# Side-chain edits at a minibinder interface with a recombinase catalytic domain

A hydrophobic patch bordered by charged residues poses a double problem: a binder must cover the nonpolar surface while giving the surrounding charges suitable partners or access to water. Here the patch belonged to a resolvase/invertase-type recombinase catalytic domain-containing protein from Alphaproteobacteria, and the binder was an 86-residue helical minibinder. All structures and outcomes were computed, and none came from a binding experiment.

Target sequence: MLIGYARVSRGDDQSNTAQARALADAGCKRILKEEASGGRWERPELHRMLDHLRESDTVVVWKLDRLSRSLKDVLTIMERIEATSAGFRSLTEAIDTTTSRPVPEPSGADRAGEAP

Starting binder sequence: MKERLRRMVEEFLEAVPPSEVYLREVARMGLRVLESPNASAEAQERVYQRFRRLVMEGRLEPEAGKILLMILIMMKRYLEAVEAAQ

A model of the two together, with the target as the first chain:
Amino acid sequence: MLIGYARVSRGDDQSNTAQARALADAGCKRILKEEASGGRWERPELHRMLDHLRESDTVVVWKLDRLSRSLKDVLTIMERIEATSAGFRSLTEAIDTTTSRPVPEPSGADRAGEAP
Amino acid sequence: MKERLRRMVEEFLEAVPPSEVYLREVARMGLRVLESPNASAEAQERVYQRFRRLVMEGRLEPEAGKILLMILIMMKRYLEAVEAAQ
């Protein structure tokens, strides 16, 4: 199942709306919303999602910075997702780990067939 | 997968200033391993760990750091697929 994760900010309605629309357009059947308040130690919805993740699931975010503004933290979260064998997509960075399964070069503009 | 990873490492090199000699050298070493048809899983894991260390050190410019993070995300999936096939 495609599970959207949205990190919303109080008073930033345009960004919040853009996030929700992008996730819905990507086909997310569930969109988990996390309010960015309380700072660096509060993400109960993210942790709940990660605790219940199944290999048939795909986590979808609008941007990587919706997971965290720290690249280190994003990497740690991604390693948790990979440990469950679940998929991951980031819409803005155009990342999709579900296309890396035994399909040679699944990128949309692939020209790698010219040379090894 | 390997071809996409190769192109992503090349994009990383383009985002890294020429003055970052060490960083560029590490990236080129990683590229050589990714291009090798006979690179061992151990060699590829070492590339993963070196790239991971660069992100964890937190000294990368934002654009370069994001590209390297994306490389790591895709590389982890590739390594798992190789291990599952063995």
């Amino acid at each position: 199942m495609l599970i959207g994760y949205a990190r919303v900010s109080r008073g930033d309605d345009q960004s919040n709306t853009a996030q929700a629309r992008a996730l819905a357009d990507a086909g997310c059947k569930r969109i988990l919303k996390e309010e960015a308040s309380g700072g660096r130690w509060e993400r109960p919805e993210l942790h709940r999602m990660l605790d219940h993740l199944r290999e048939s699931d795909t986590v979808v975010v609008w941007k990587l910075d919706r997971l965290s503004r720290s690249l280190k933290d994003v990497l740690t979260i991604m390693e948790r997702i990979e440990a469950t064998s679940a998929g991951f997509r980031s819409l803005t960075e155009a990342i999709d780990t579900t296309t890396s399964r035994p399909v040679p070069e699944p990128s949309g503009a692939d020209r790698a067939g010219e040379a090894p | 997968m390997k071809e996409r990873l190769r192109r992503m490492v090349e994009e990383f090199l383009e985002a890294v200033p020429p003055s970052e000699v060490y960083l560029r050298e590490v990236a080129r070493m990683g590229l050589r391993v990714l291009e090798s048809p006979n690179a061992s899983a151990e060699a590829q894991e070492r590339v993963y760990q070196r790239f991971r260390r660069l992100v964890m050190e937190g000294r990368l410019e934002p654009e370069a750091g994001k590209i390297l993070l994306m490389i790591l995300i895709m590389m982890k999936r590739y390594l798992e697929a190789v291990e599952a096939a063995q």

Initially, binder helices 3 and 4 covered the target's Leu71, Val74, Leu75, Met78 and Ile95. Binder Arg52, Lys66 and Arg77 formed salt bridges with target Glu79, Glu93 and Glu82, respectively. Each round edited the best binder so far, called the parent.

## Round 1

Met70Ala + Ile73Val ranked higher than the starting design and became the parent. On helix 4, Met70 had rested against target Glu93 and Ile95, whereas alanine only grazed Ala94 and Ile95. Position 73 exchanged target Met78 and Ile95 for Thr97. The binder shifted, losing its Tyr48 hydrogen bond to target Glu79. Smaller side chains may have let the helix settle better against the target loop.

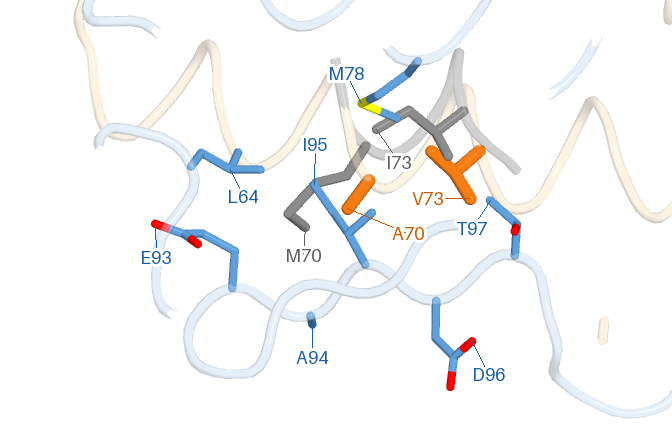
Ile73Val and Met70Ala near target Met78, Glu93, Ile95 and Thr97, with old side chains gray, new ones orange and target residues blue. In every panel, a dashed line is a polar contact in that particular model; the discussion ignores those that don't recur across predictions.

## Round 2

Val73Ala + Met74His + Glu80Lys was predicted to boost binding and was carried forward. Ala73 touched the target only lightly, but two previously unengaged helix 4 positions found partners: His74 met target Ser100, and Lys80 formed a salt bridge with target Glu82 and hydrogen-bonded to its backbone. The binder moved again, restoring its Tyr48 hydrogen bond. Charge reversal beside a target carboxylate plausibly helped, although it was not tested alone.

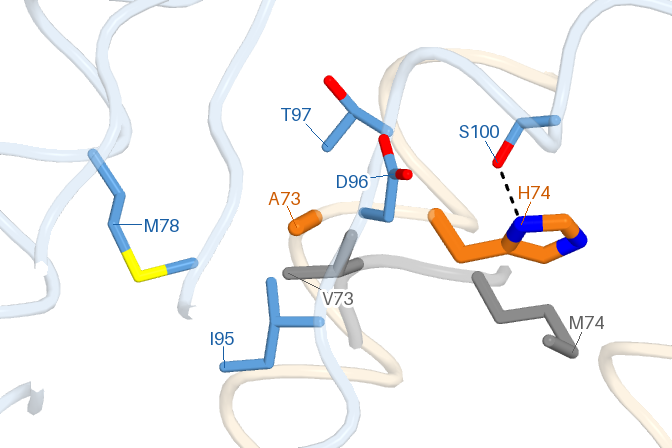
Val73Ala and Met74His with target Met78, Ile95, Thr97 and Ser100.

## Round 3

Tyr48Arg + Ala70Leu + Lys80Gln ranked far lower and was discarded. Arg48, on helix 3, lacked the tyrosine's hydrogen bond to target Glu79, while Leu70 still contacted target Ile95. In the shifted complex, neither Gln80 nor the binder's Arg77 paired with target Glu82, suggesting that lost charge pairing contributed.

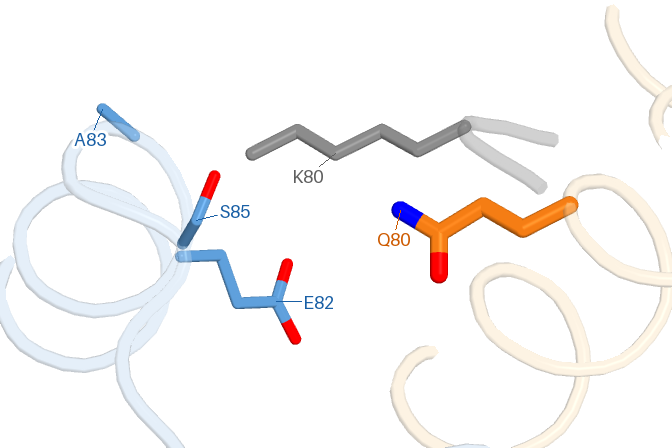
Lys80Gln with target Glu82, Ala83 and Ser85.

## Round 4

Lys66Leu + Lys76Ser gave a predicted loss, so the parent stayed. On helix 4, Leu66 preserved packing against target Leu64 but could not replace the salt bridge to Glu93, a likely cost. Ser76 remained against target Glu82, as the lysine had been.

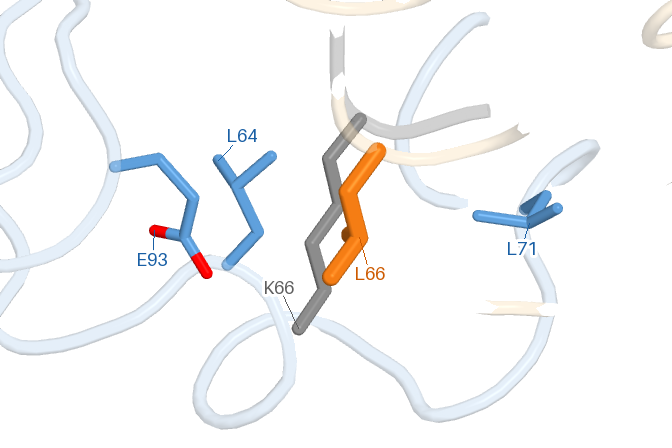
Lys66Leu with target Leu64, Leu71 and Glu93.

## Round 5

Ala73Ile + Lys80Arg was predicted to bind worse than the parent. Ile73 packed against target Met78 and Thr97, and Arg80 kept the interactions with target Glu82 while adding a hydrogen bond to Ser85. Binder Leu69, however, lost target Met78. Bulk at position 73 may have disturbed neighboring packing, and the added contacts brought no net benefit.

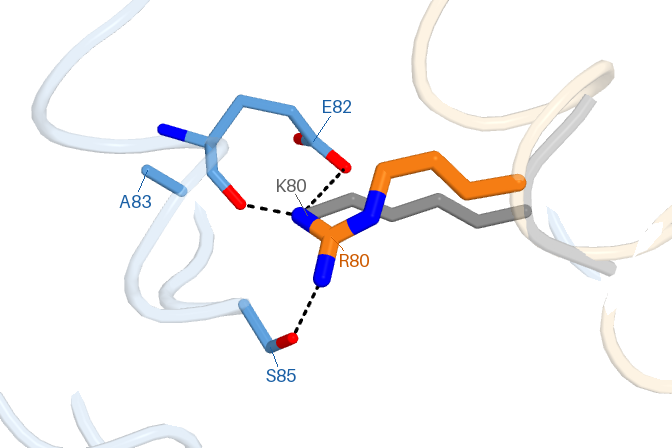
Lys80Arg with target Glu82, Ala83 and Ser85.

## Round 6

Arg4Lys + Ala70Asn + Arg77Lys ranked worse. Binder Arg77 had bridged to target Glu82 and hydrogen-bonded to the backbone of Ser85 and Ala86; lysine turned instead to target Asp96 and Thr97. Asn70 placed a polar amide against target Ile95, probably a poor match. On helix 1, Lys4 gave up only a glancing contact with target Thr99.

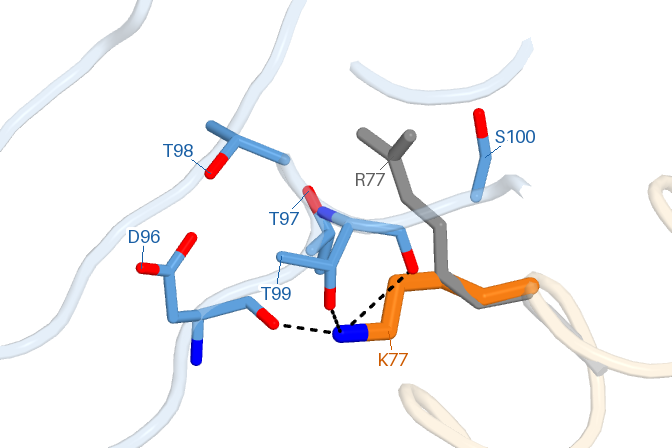
Arg77Lys near target Asp96 and Thr97, with the old binder superimposed on the new pose.

## Round 7

Arg4Gln + Arg52Glu + Arg77Phe produced a large predicted loss. On helix 3, Glu52 replaced a salt bridge to target Glu79 with a presumably repulsive pairing of like charges. Phe77 lay against target Glu82, Ser85, Thr97 and Arg101 without the arginine's polar bonds. A new hydrogen bond from Gln4 to target Thr99 did not compensate.

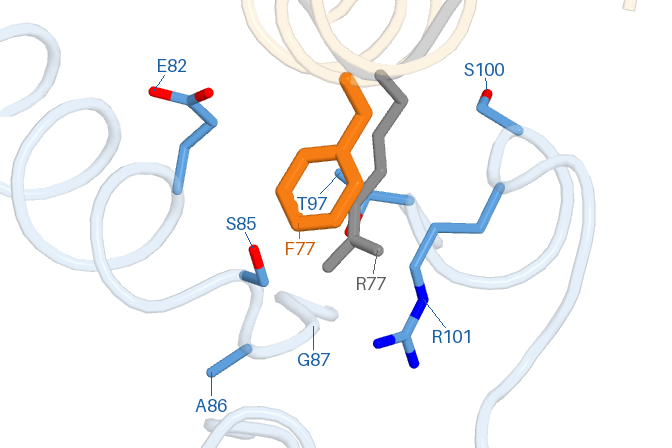
Arg77Phe with target Glu82, Ser85, Thr97 and Arg101.

## Round 8

Arg4Met + Arg52Ile + Glu57Asp ranked far lower, and the variant could not be placed reliably on the target. In the parent, Arg4 and Glu57 had only brushed the target, whereas Arg52 had paired with target Glu79. Removing that charge was therefore the likeliest cause.

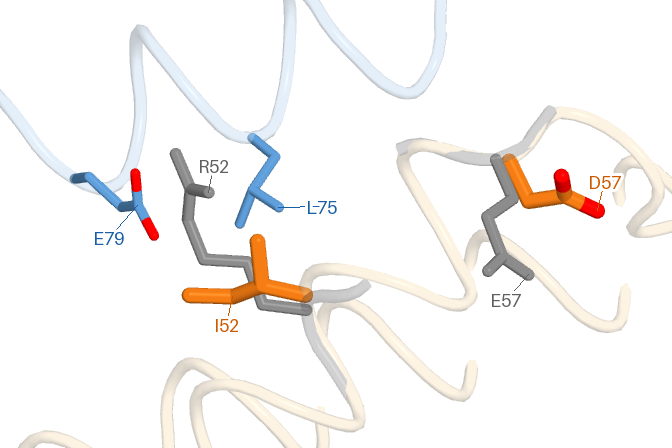
Arg52Ile and Glu57Asp near target Leu75 and Glu79, with the variant superimposed on the parent's pose.

## Round 9

Arg4Glu + His74Met was predicted to diminish binding. Neither new side chain held a stable contact, so the histidine's packing against target Ser100 disappeared. Binder Arg77 also lost its hydrogen bonds to the target backbone at Ser85 and Ala86, suggesting that the effect spread along helix 4.

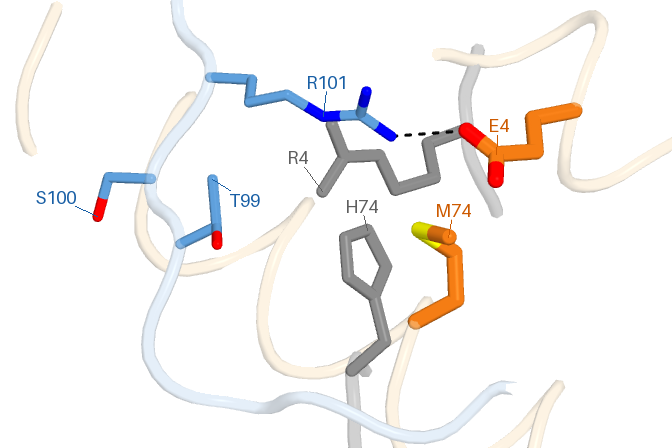
His74Met and Arg4Glu with target Thr99, Ser100 and Arg101.

## Round 10

Met56Val + Gly65Tyr + His74Lys ranked far worse and yielded no dependable complex. The parent's Met56 had engaged target Lys72, Gly65 had skimmed target Leu71, and His74 had contacted target Ser100. A tyrosine ring in place of glycine may have crowded the interface, but the three effects could not be separated.

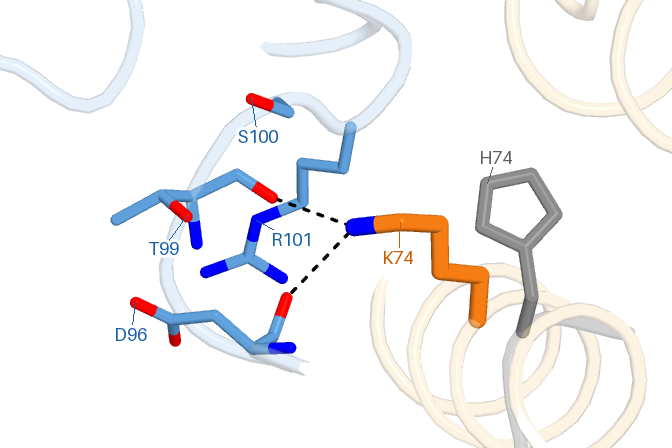
His74Lys with target Asp96, Thr99, Ser100 and Arg101.

## Round 11

Arg52Val + Ala70Phe was predicted to bind far worse, and its binding mode was uncertain. Valine could not reproduce the salt bridge to target Glu79, and phenylalanine may have been too large for the space alanine had occupied against target Ile95.

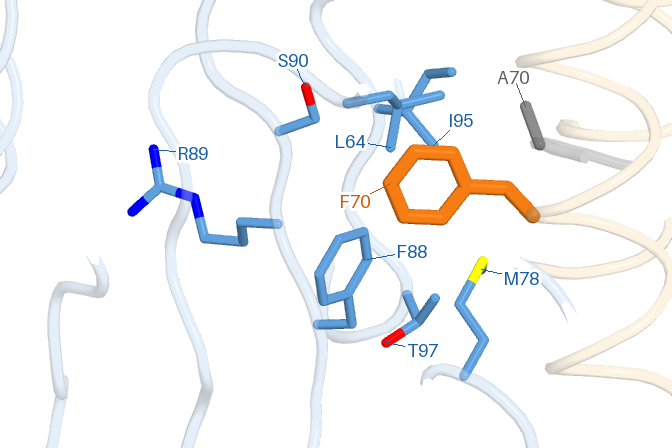
Ala70Phe with target Leu64, Met78, Phe88 and Ile95.

## Round 12

Arg52Leu + Ala70Leu also ranked far lower, again without a trustworthy placement. Leucine offered nonpolar surface but no charge for target Glu79, and the second edit added bulk beside target Ile95. Either change could have been responsible.

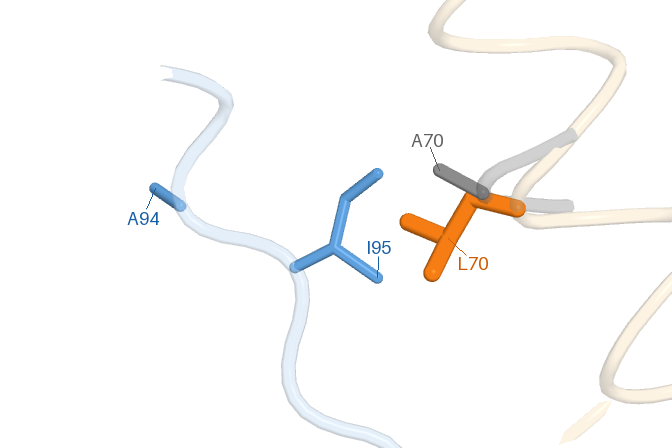
Ala70Leu with target Ala94 and Ile95.

## Round 13

Tyr48Glu + Arg77Gln brought a large predicted loss. Glu48 lost the hydrogen bond to target Glu79 and added negative charge to a binder facing an acidic helix, which may have been unfavorable. Gln77 left target Glu82, Ser85 and Ala86 for Thr97 and Ser100. Binder Lys76 picked up a salt bridge to target Glu82 without rescuing the design.

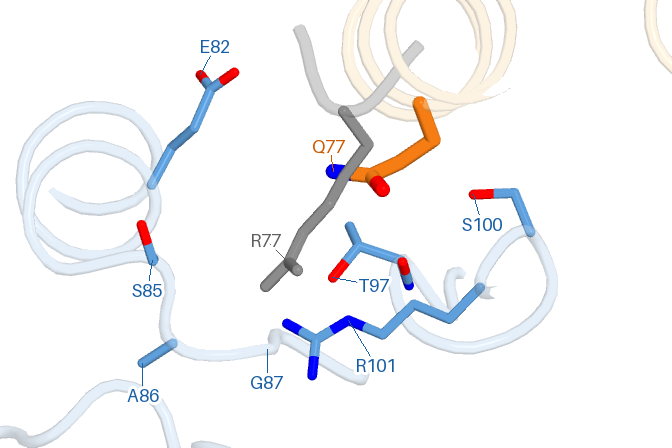
Arg77Gln with target Glu82, Ser85, Thr97 and Ser100.

## Round 14

Met1Leu + Lys66Leu ranked lower than the parent. At the binder's N-terminus, Leu1 kept target Ser100 but lost Pro102. Leu66 this time touched target Glu93 rather than Leu64. As in round 4, its salt bridge was absent, supporting the inference that the lysine's charge mattered.

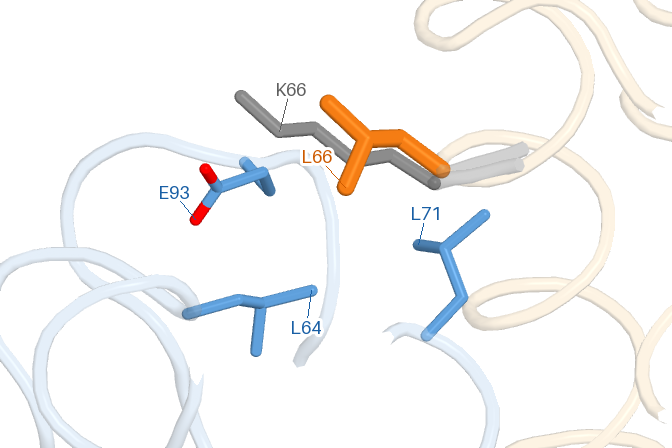
Lys66Leu beside target Leu64, Leu71 and Glu93.

## Round 15

Met1Leu + Leu72Asp + Lys80Gln was predicted to diminish binding sharply, and no reliable arrangement emerged. Binder Leu72, on helix 4, had packed against target Leu75, where burying a carboxylate would be costly. Gln80 also removed the charge that had paired with target Glu82.

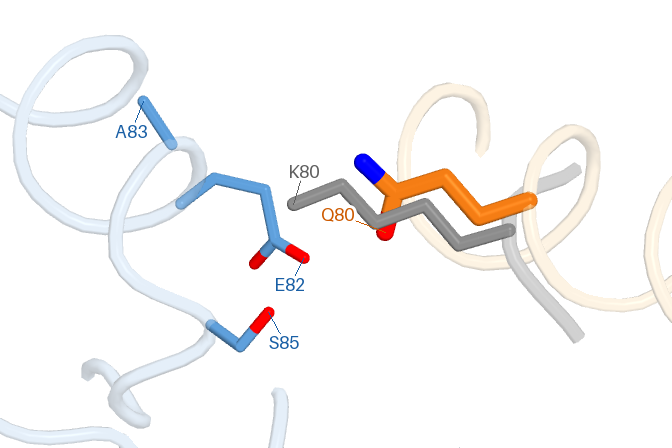
Lys80Gln near target Glu82, Ala83 and Ser85, with the variant superimposed on the parent's pose.

## Round 16

Tyr48Met + Lys76Met ranked about level with the parent and was not adopted. Met48 lost the hydrogen bond to target Glu79, while Met76 spread across target Met78, Glu79 and Glu82. Either that bond was dispensable or the added packing offset its loss.

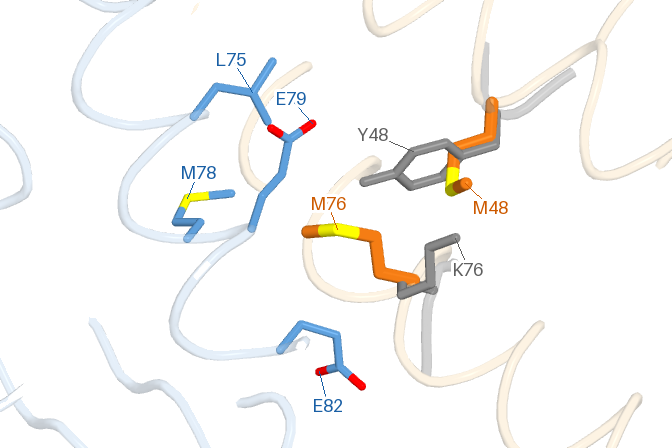
Lys76Met and Tyr48Met with target Leu75, Met78, Glu79 and Glu82.

## Round 17

Pro62Gln + Arg77Leu gave a predicted gain and replaced the round 2 design as parent. Early in helix 4, Gln62 reached target Leu71, where proline had made no lasting contact, and binder Met56 regained target Leu75. Leu77 traded the arginine's salt bridge and hydrogen bonds for packing against target Thr97. Binder Lys80 lost its backbone hydrogen bond to target Glu82 but kept the salt bridge, perhaps making the arginine expendable. Neither edit was tested alone.

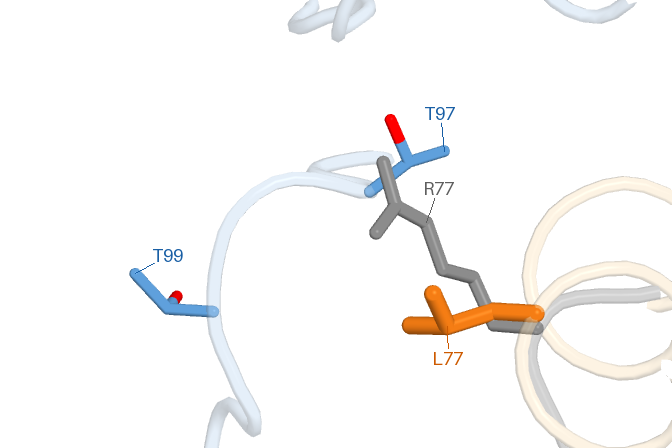
Arg77Leu near target Thr97 and Thr99, with the old binder superimposed on the new pose.

## Round 18

Glu3Arg + Met29Glu + Glu63Arg left the ranking essentially unchanged, and the parent was retained. These positions, on helices 1, 2 and 4, had no persistent target contact before or after editing, which probably explained their tolerance of altered charge.

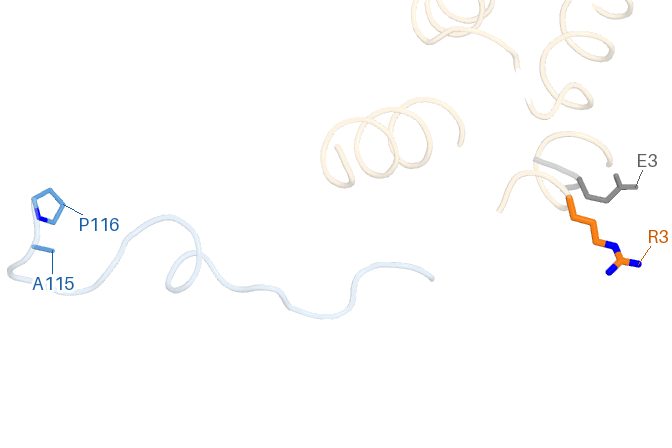
Glu3Arg with target Ala115 and Pro116.

## Final design

The round 17 design was the best overall, ranking far higher than the start with a confidently predicted interface. It carried Pro62Gln + Met70Ala + Ile73Ala + Met74His + Arg77Leu + Glu80Lys.

Final binder sequence: MKERLRRMVEEFLEAVPPSEVYLREVARMGLRVLESPNASAEAQERVYQRFRRLVMEGRLEQEAGKILLAILAHMKLYLKAVEAAQ

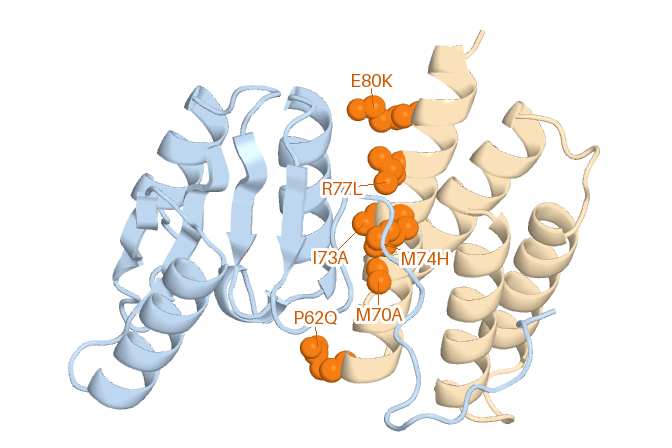
The final complex, with the target pale blue, the binder pale orange and side chains that differ from the start as orange spheres.

## What the predictions favored

The predictions favored a nonpolar center, with binder Val55, Met56, Leu69 and Leu72 covering the patch around target Leu75. Around it they favored positive side chains facing target glutamates: Arg52 with Glu79, Lys66 with Glu93, and Lys80 with Glu82. Every variant lacking Arg52 ranked far lower, although edits always came in groups, so individual preferences remained inferences.

Along the target loop, the best design had small alanines at binder positions 70 and 73, a His74 that hydrogen-bonded to the backbone of target Ala94 and contacted Asp96, and an aliphatic Leu77 against target Thr97. Binder Gln62 extended the packing at target Leu71. The predictions argued against removing or reversing the charges at 52, 66 and 80, enlarging positions 65, 70 or 73, and introducing acidic side chains at 48 or in the nonpolar center.